# Shaping a helical minibinder against a bacterial acetyltransferase

The starting design is a helical minibinder of 67 residues. It lays its third helix along a helical stretch of its target, a bacterial GCN5-related N-acetyltransferase, with support from its second helix. All structures and binding effects described here are computed, and none is measured.

Target sequence: MEIQMMQKGHILWDKTILFAQSCSWKAGSYLAERMKVNAFKDWERVVAAIENENIIGYCTLSEKDELSEEYEYSPFIGFVFVDEQHRGKRISEKMIQHILSYAKSIGFRTVYIMSGEQGLYEKYGFEKIGDFHTIYGTKDQLFHISL

Starting binder: LKELIKELREIAETTEDPDEAMKKAQKFQEEKGNLKDEEKRKKLAREYAKVVGKIFVRMILKEQANQ

This is the structural model for those sequences.
Amino acid sequence: MEIQMMQKGHILWDKTILFAQSCSWKAGSYLAERMKVNAFKDWERVVAAIENENIIGYCTLSEKDELSEEYEYSPFIGFVFVDEQHRGKRISEKMIQHILSYAKSIGFRTVYIMSGEQGLYEKYGFEKIGDFHTIYGTKDQLFHISL
Amino acid sequence: LKELIKELREIAETTEDPDEAMKKAQKFQEEKGNLKDEEKRKKLAREYAKVVGKIFVRMILKEQANQ
């Protein structure tokens, strides 16, 4: 299993678009649309987990996620997905570890996650800050981790 | 560029079915999104991502209402 950090132009960029578009999680379609138009800043990244030349998971590092601009939290890990047949192997943790190392290397001191998952990100070392309203009108947990 | 952004936003605002709105937005971007001016193209791409995000939430809420 291999982890690849990517921007538009990466050899796996288009393959990751197709995977995100077709995977079991509907949010993948939204990520695919962002990738098609390259709606990413130069430091932002899409990350893929690869096994036997197949994409089996993805996530992102970006400036903003589901919170309104009145909140100054940044950057976020988002779109965390692992294929159902590969779950329970801590693949999301491995992808997140790569993102955290990258984020630290470019000067960030804290990284955030918005998620409804119970217990998962705490196990990965994140601490819950609270519950926040998203820009979509829903409510989710906000986590952080110091680098 | 302002007129293109307005047209794009109107797709999301005036198309009642979110699945149809998504198809219209995708067609709009395919047909009109490849602007020669790089800065205008990037600005439209950012606006497209915002519009698609809003349509996507509407698609999720529609699906949940049908469950």

At one end of the site, the binder's Q29, A45 and Y48 gather around target V37. In the middle, binder Q26 and Y48 hydrogen bond to target E33, V52 rests against Y30 and E33, and A49 meets R34. At the other end, binder F56, I60 and E63 approach target K26, while V57 reaches Y136 on a neighboring loop.

Each variant is compared with the parent sequence, meaning the best design up to that point.

## The face along target K26, Y30 and E33

The binder is first altered by F to V at position 56, where the phenylalanine lies against target K26, A27 and Y30. Its predicted grip on the target is thereby greatly tightened. The valine touches only Y30, so the gain does not come from added contact at this position. A compact side chain probably lets the helix settle more comfortably than a bulky ring does. This variant becomes the parent sequence.

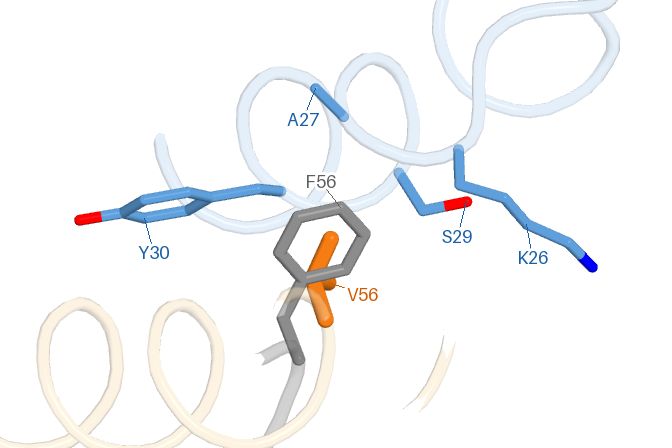
F to V at position 56 near target K26, A27, S29 and Y30, with the old side chain gray, the new one orange and the target's residues blue. These views use one predicted model apiece and draw its polar contacts as dashes; only those that persist from model to model count as bonds in the text.

The next variant combines M to R at position 22 with A to D at position 49. The methionine has no consistent target contact, and the alanine only grazes target Y30, R34 and A39. When both are applied, binding should weaken sharply. No reliable bound arrangement emerges. Burying a carboxylate may be costly even near R34, or the arginine may disturb the binder's fold, but the two effects cannot be separated.

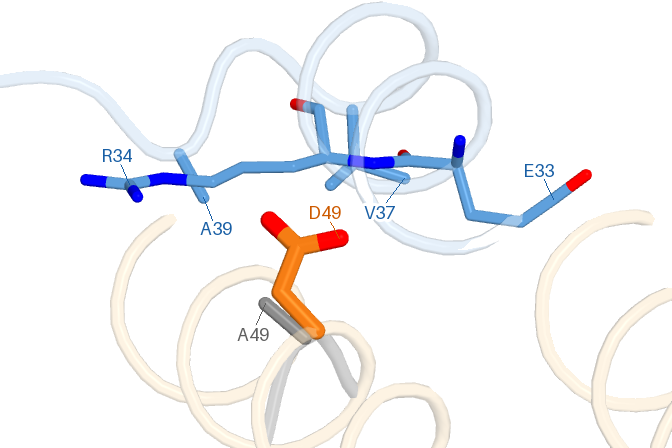
A to D at position 49, laid onto the parent's pose, with target E33, R34, V37 and A39.

Binder I60 packs against target K26. As a variant of the parent sequence, I to Y at position 60 is predicted to be a much weaker binder. The tyrosine finds no lasting contact. Lysine offers a hydrocarbon stem beneath its charged tip, and isoleucine seems better shaped to lie against it than a long, rigid aromatic group.

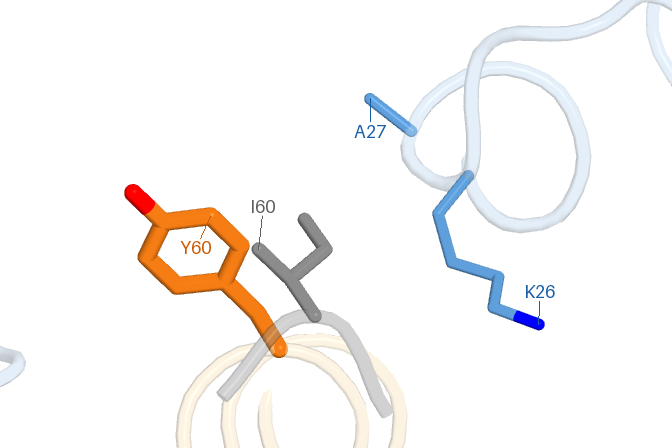
I to Y at position 60, with target K26 and A27.

The binder is next altered by Q to P at position 26, in the second helix, where glutamine packs against target E33 and hydrogen bonds to it. The modelled grip is greatly loosened, and the binder cannot be placed with confidence. Proline cannot donate that hydrogen bond, and it also lacks the backbone NH that a helix needs, so both contact and fold may suffer.

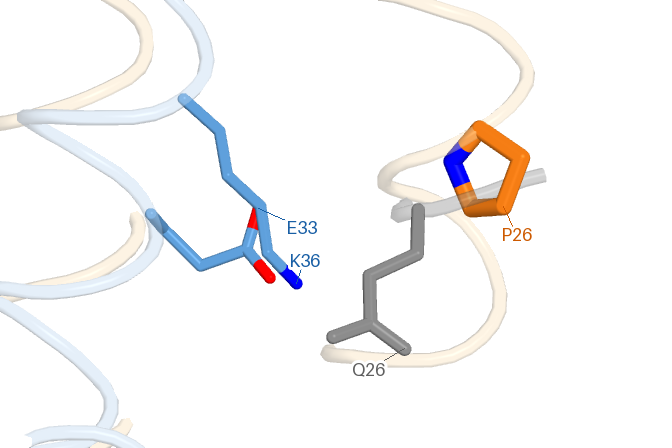
Q to P at position 26, with target E33 and K36.

## The edges of the site and target V37

Neither K42 nor M59 of the binder holds a steady contact. When K to Q at position 42 and M to Q at position 59 are applied together, contact with the target should strengthen. Q42 hydrogen bonds to the backbone of target N38, and Q59 packs against target K26. In addition, binder R41 bonds to the backbone of V37, and V56 now reaches K26. Glutamine plausibly suits these margins because it can pack or hydrogen bond while remaining comfortable in water. Neither substitution can take sole credit, and both are carried forward.

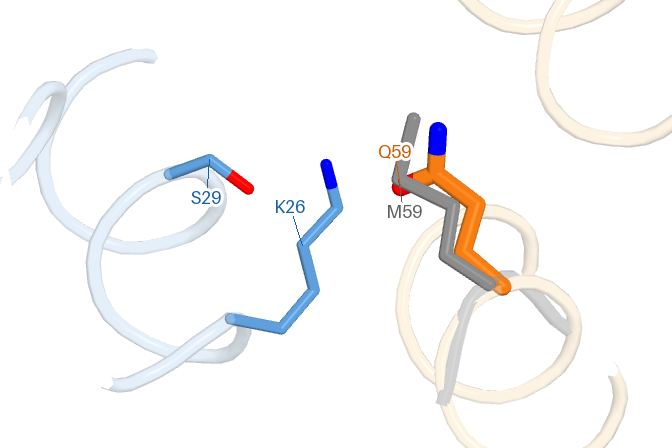
M to Q at position 59, with target K26 and S29.

Binder Q29 and A45 both rest on target V37. The variant with Q to N at position 29 and A to I at position 45 is expected to bind far more weakly. The shorter asparagine scarcely reaches V37, while the isoleucine touches V37 and A39. The hydrogen bonds from binder R41 and Q42 to the target backbone disappear. Extra bulk at 45 may prop this end of the helix away, though the shortening at 29 could also contribute.

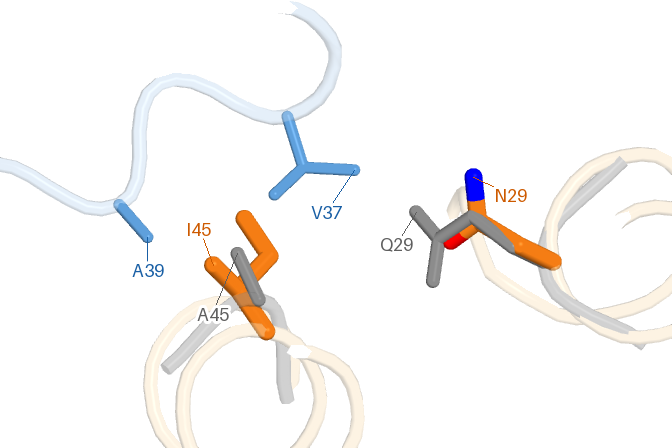
A to I at position 45 and Q to N at position 29, with target V37 and A39.

Now the binder is altered by K to E at position 36, a loop residue with no regular target contact. Its computed grip stays about as it was. The glutamate makes no contact either, which likely explains why a full charge reversal matters so little. The parent sequence keeps its lysine.

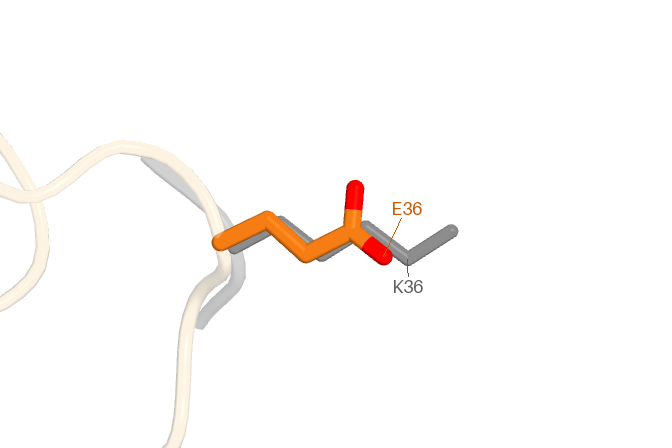
K to E at position 36 of the binder, with no target residue close enough to be drawn.

## The third helix between target R34, Y136 and K26

In the parent sequence, A49 packs against target R34 and V57 against target Y136. When A to V at position 49 and V to F at position 57 are applied, binding should strengthen. V49 now touches Y30 as well as R34, and F57 spans Y136 and T138. The backbone of binder G53 gains a hydrogen bond to Y136, although Q42 loses its bond to N38. Both larger hydrophobic side chains appear to fill available space, with their separate shares unknown. The pair enters the parent sequence.

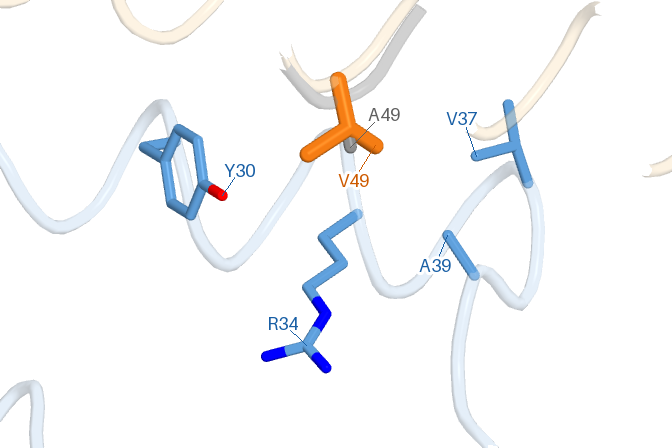
A to V at position 49, with target Y30, R34, V37 and A39.

The following variant pairs Q to N at position 26 with I to W at position 60, replacing residues that contact target E33 and K26, respectively. It is predicted to be a weaker binder. Asparagine keeps the hydrogen bond to E33 but not the packing, and tryptophan has no stable contact. Binder Q59 also leaves K26, while E63 forms a salt bridge with it. Lost packing at either position may be responsible, and the tryptophan echoes the earlier tyrosine at 60.

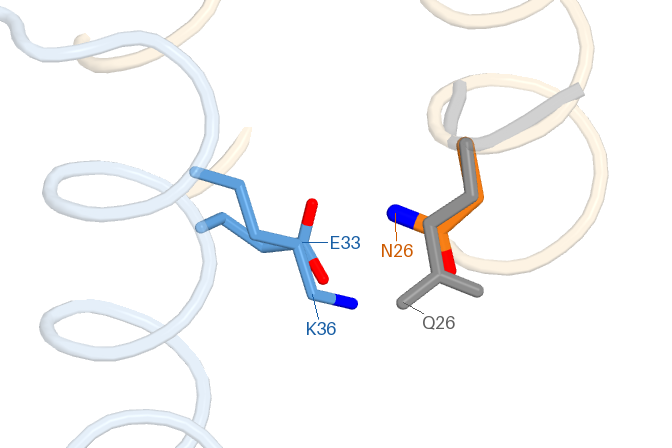
Q to N at position 26, with target E33 and K36.

The binder is then altered by V to W at position 56, where valine sits against target K26 and Y30. Its predicted grip is loosened. The tryptophan touches K26, A27 and Y30 and hydrogen bonds to the K26 backbone, and the Q42 bond and E63 salt bridge return. However, binder Y48 stops packing on E33, and G53 loses its bond to Y136. As with phenylalanine, a large ring here seems to win local contact at the expense of the fit of the whole helix.

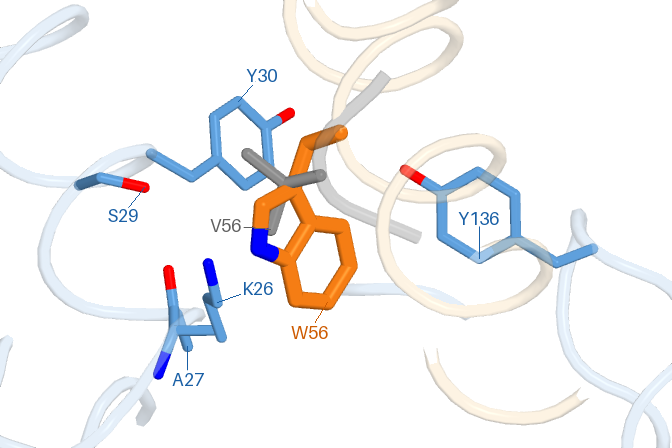
V to W at position 56, with target K26, A27, S29, Y30 and Y136.

Binder Q59 lies against target K26. When Q to Y at position 59 is applied, binding should weaken. The tyrosine still packs on K26, but neighboring I60 no longer does. The ring probably takes over a surface that glutamine is slim enough to share.

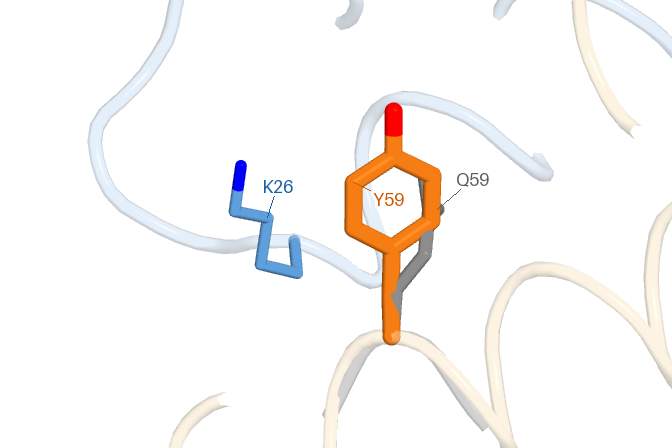
Q to Y at position 59, with target K26.

## Around target E33, V37 and Y136

Binder Y48 hydrogen bonds to target E33 and packs against both E33 and V37. As a variant of the parent sequence, Y to Q at position 48 is a far weaker binder in the model. Glutamine only brushes those residues. Although it can donate hydrogen bonds, it apparently lacks the reach and flat surface that let tyrosine do both jobs.

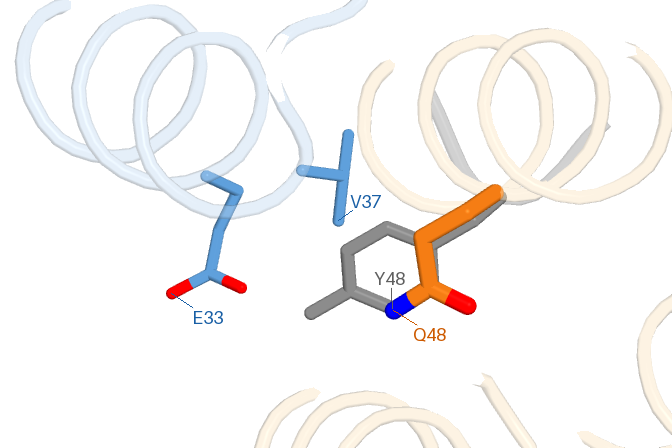
Y to Q at position 48, with target E33 and V37.

The binder is altered by F to Y at position 57, where the ring covers target Y136 and T138. Its expected grip is essentially unchanged. Tyrosine retains Y136 but not T138, suggesting that ring packing against Y136 matters most and the hydroxyl brings no net benefit. Phenylalanine stays.

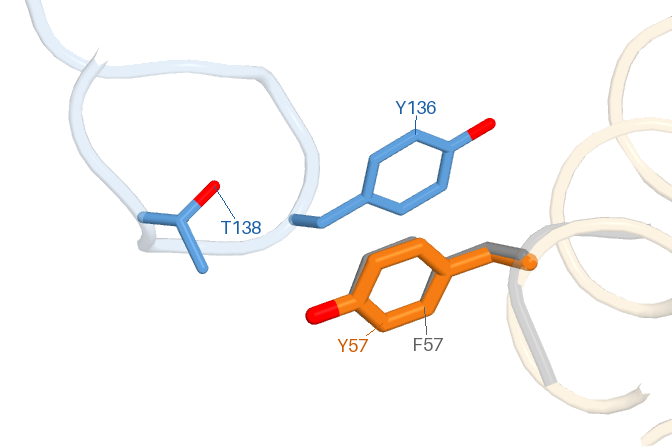
F to Y at position 57, with target Y136 and T138.

Binder R41 hydrogen bonds to the backbone of target V37, and Q59 packs on K26. When R to Y at position 41 and Q to Y at position 59 are applied together, binding should weaken. Y41 preserves the hydrogen bond and Y59 the packing, but I60 again loses K26. This resembles the substitution at 59 alone, which is therefore the likelier cause.

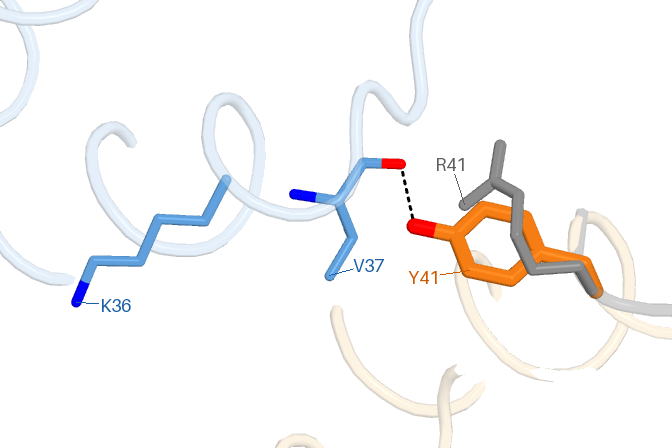
R to Y at position 41, with target K36 and V37.

Another variant carries V to Y at position 52 and F to D at position 57. The valine contacts target Y30 and E33, and the phenylalanine Y136 and T138. The variant is predicted to bind much more weakly. Y52 keeps the same partners and D57 hydrogen bonds to Y30, but the binder shifts. It gains contacts around target N38, A39 and F40, while binder Q26 leaves E33 and V49 leaves Y30. Crowding at 52, loss of the ring at 57, or both may unseat it.

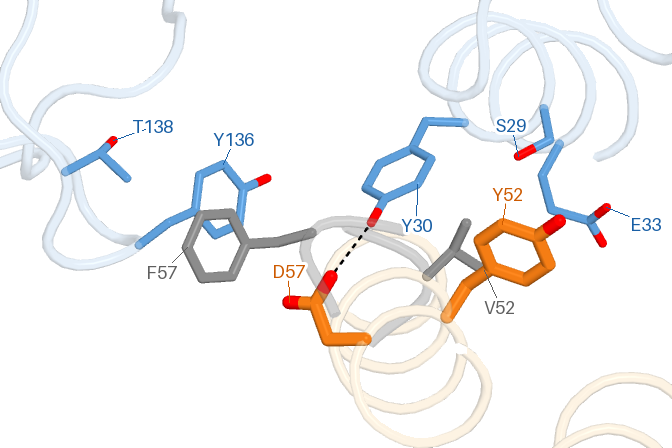
V to Y at position 52 and F to D at position 57, with target S29, Y30, E33, Y136 and T138.

The binder is altered by Y to E at position 48 and K to F at position 54. The tyrosine engages target E33 and V37, whereas the lysine hardly meets Y136. The modelled grip is greatly loosened. F54 packs on Y136 and binder K50 gains a salt bridge to target E69, but E48 loses E33 and only skims V37. Removing the ring and bringing a negative charge near E33 probably outweighs those gains.

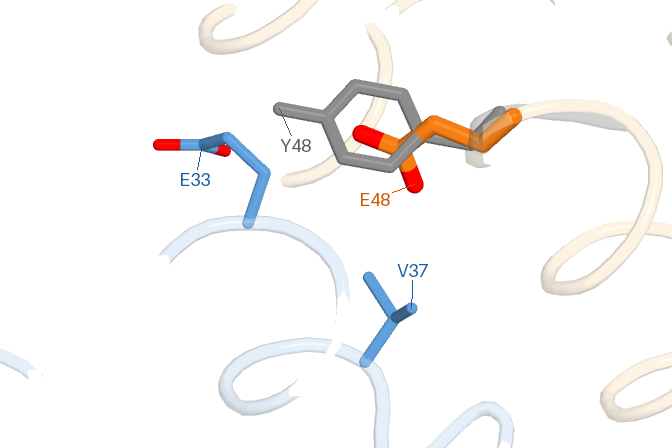
Y to E at position 48, with target E33 and V37.

Binder Q26 and Y48 both hydrogen bond to target E33. When Q to N at position 26 and Y to W at position 48 are applied, binding should weaken drastically. No dependable pose is found, so contacts cannot explain the result. Tryptophan is broader and has no hydroxyl, which suggests that aromatic character alone is insufficient, though the asparagine may share the blame.

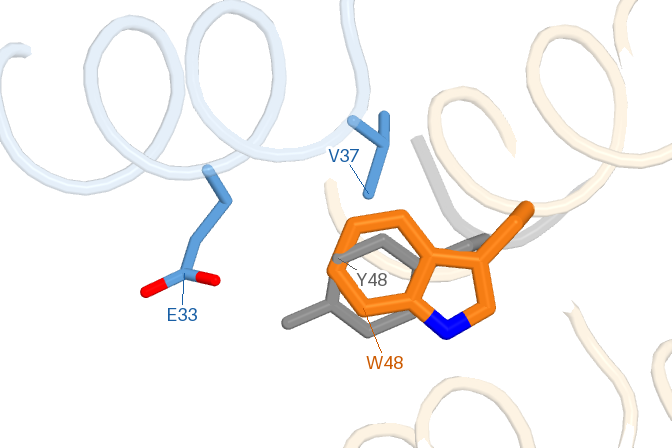
Y to W at position 48, with target E33 and V37.

A further variant combines Q to R at position 26, replacing a partner of target E33, with K to R at position 54, which lightly touches Y136. It is predicted to be about as effective as the parent sequence. R26 packs on E33 and forms a salt bridge with it, but also approaches the positive charge of target K36, so attraction and repulsion may cancel. R54 remains marginal. Neither substitution is kept.

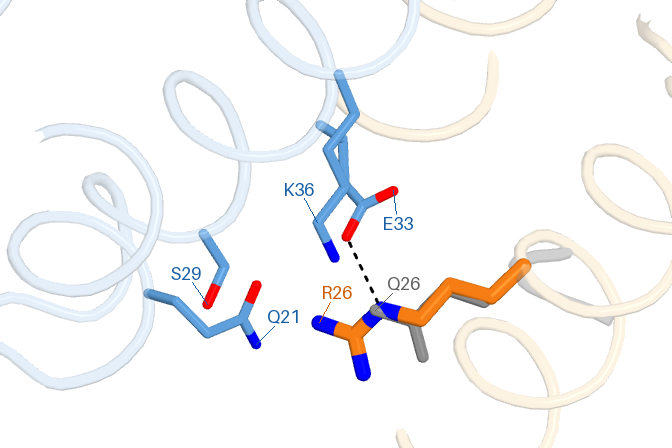
Q to R at position 26, with target Q21, S29, E33 and K36.

## What this target asks of a binder

The best design carries F to V at position 56, K to Q at 42, M to Q at 59, A to V at 49 and V to F at 57. It is predicted to bind far better than the starting design, with a confidently modelled interface.

Final binder: LKELIKELREIAETTEDPDEAMKKAQKFQEEKGNLKDEEKRQKLAREYVKVVGKIVFRQILKEQANQ

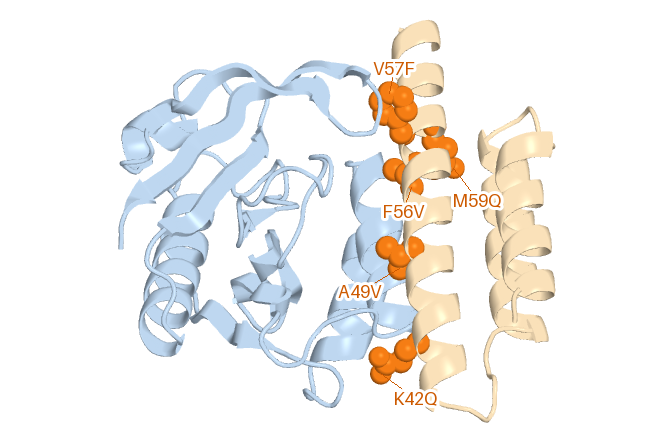
The final complex, with the target pale blue, the binder pale orange and the side chains that differ from the start as orange spheres.

The predictions favor a close-fitting third helix with compact hydrophobic side chains along target Y30: valine at binder positions 49, 52 and 56, the last being the most directly supported. Aromatic rings are favored in particular places. Tyrosine at 48 joins target E33 and V37, and phenylalanine or tyrosine at 57 covers Y136, beside the backbone hydrogen bond from binder G53.

Around this core, the models favor glutamine at 59 and isoleucine at 60 sharing target K26, and a hydrogen bond donor long enough to pack on E33 at position 26. The surroundings of target V37 are served by binder Q29, A45 and R41.

The predictions argue against large rings at 56, 59 and 60, proline at 26, and replacing the tyrosine at 48. Acidic residues at 48, 49 and 57 and extra bulk at 45 and 52 also look unfavorable, although each appears only alongside another substitution. Throughout, a new contact seems to help only when the rest of the helix stays well seated.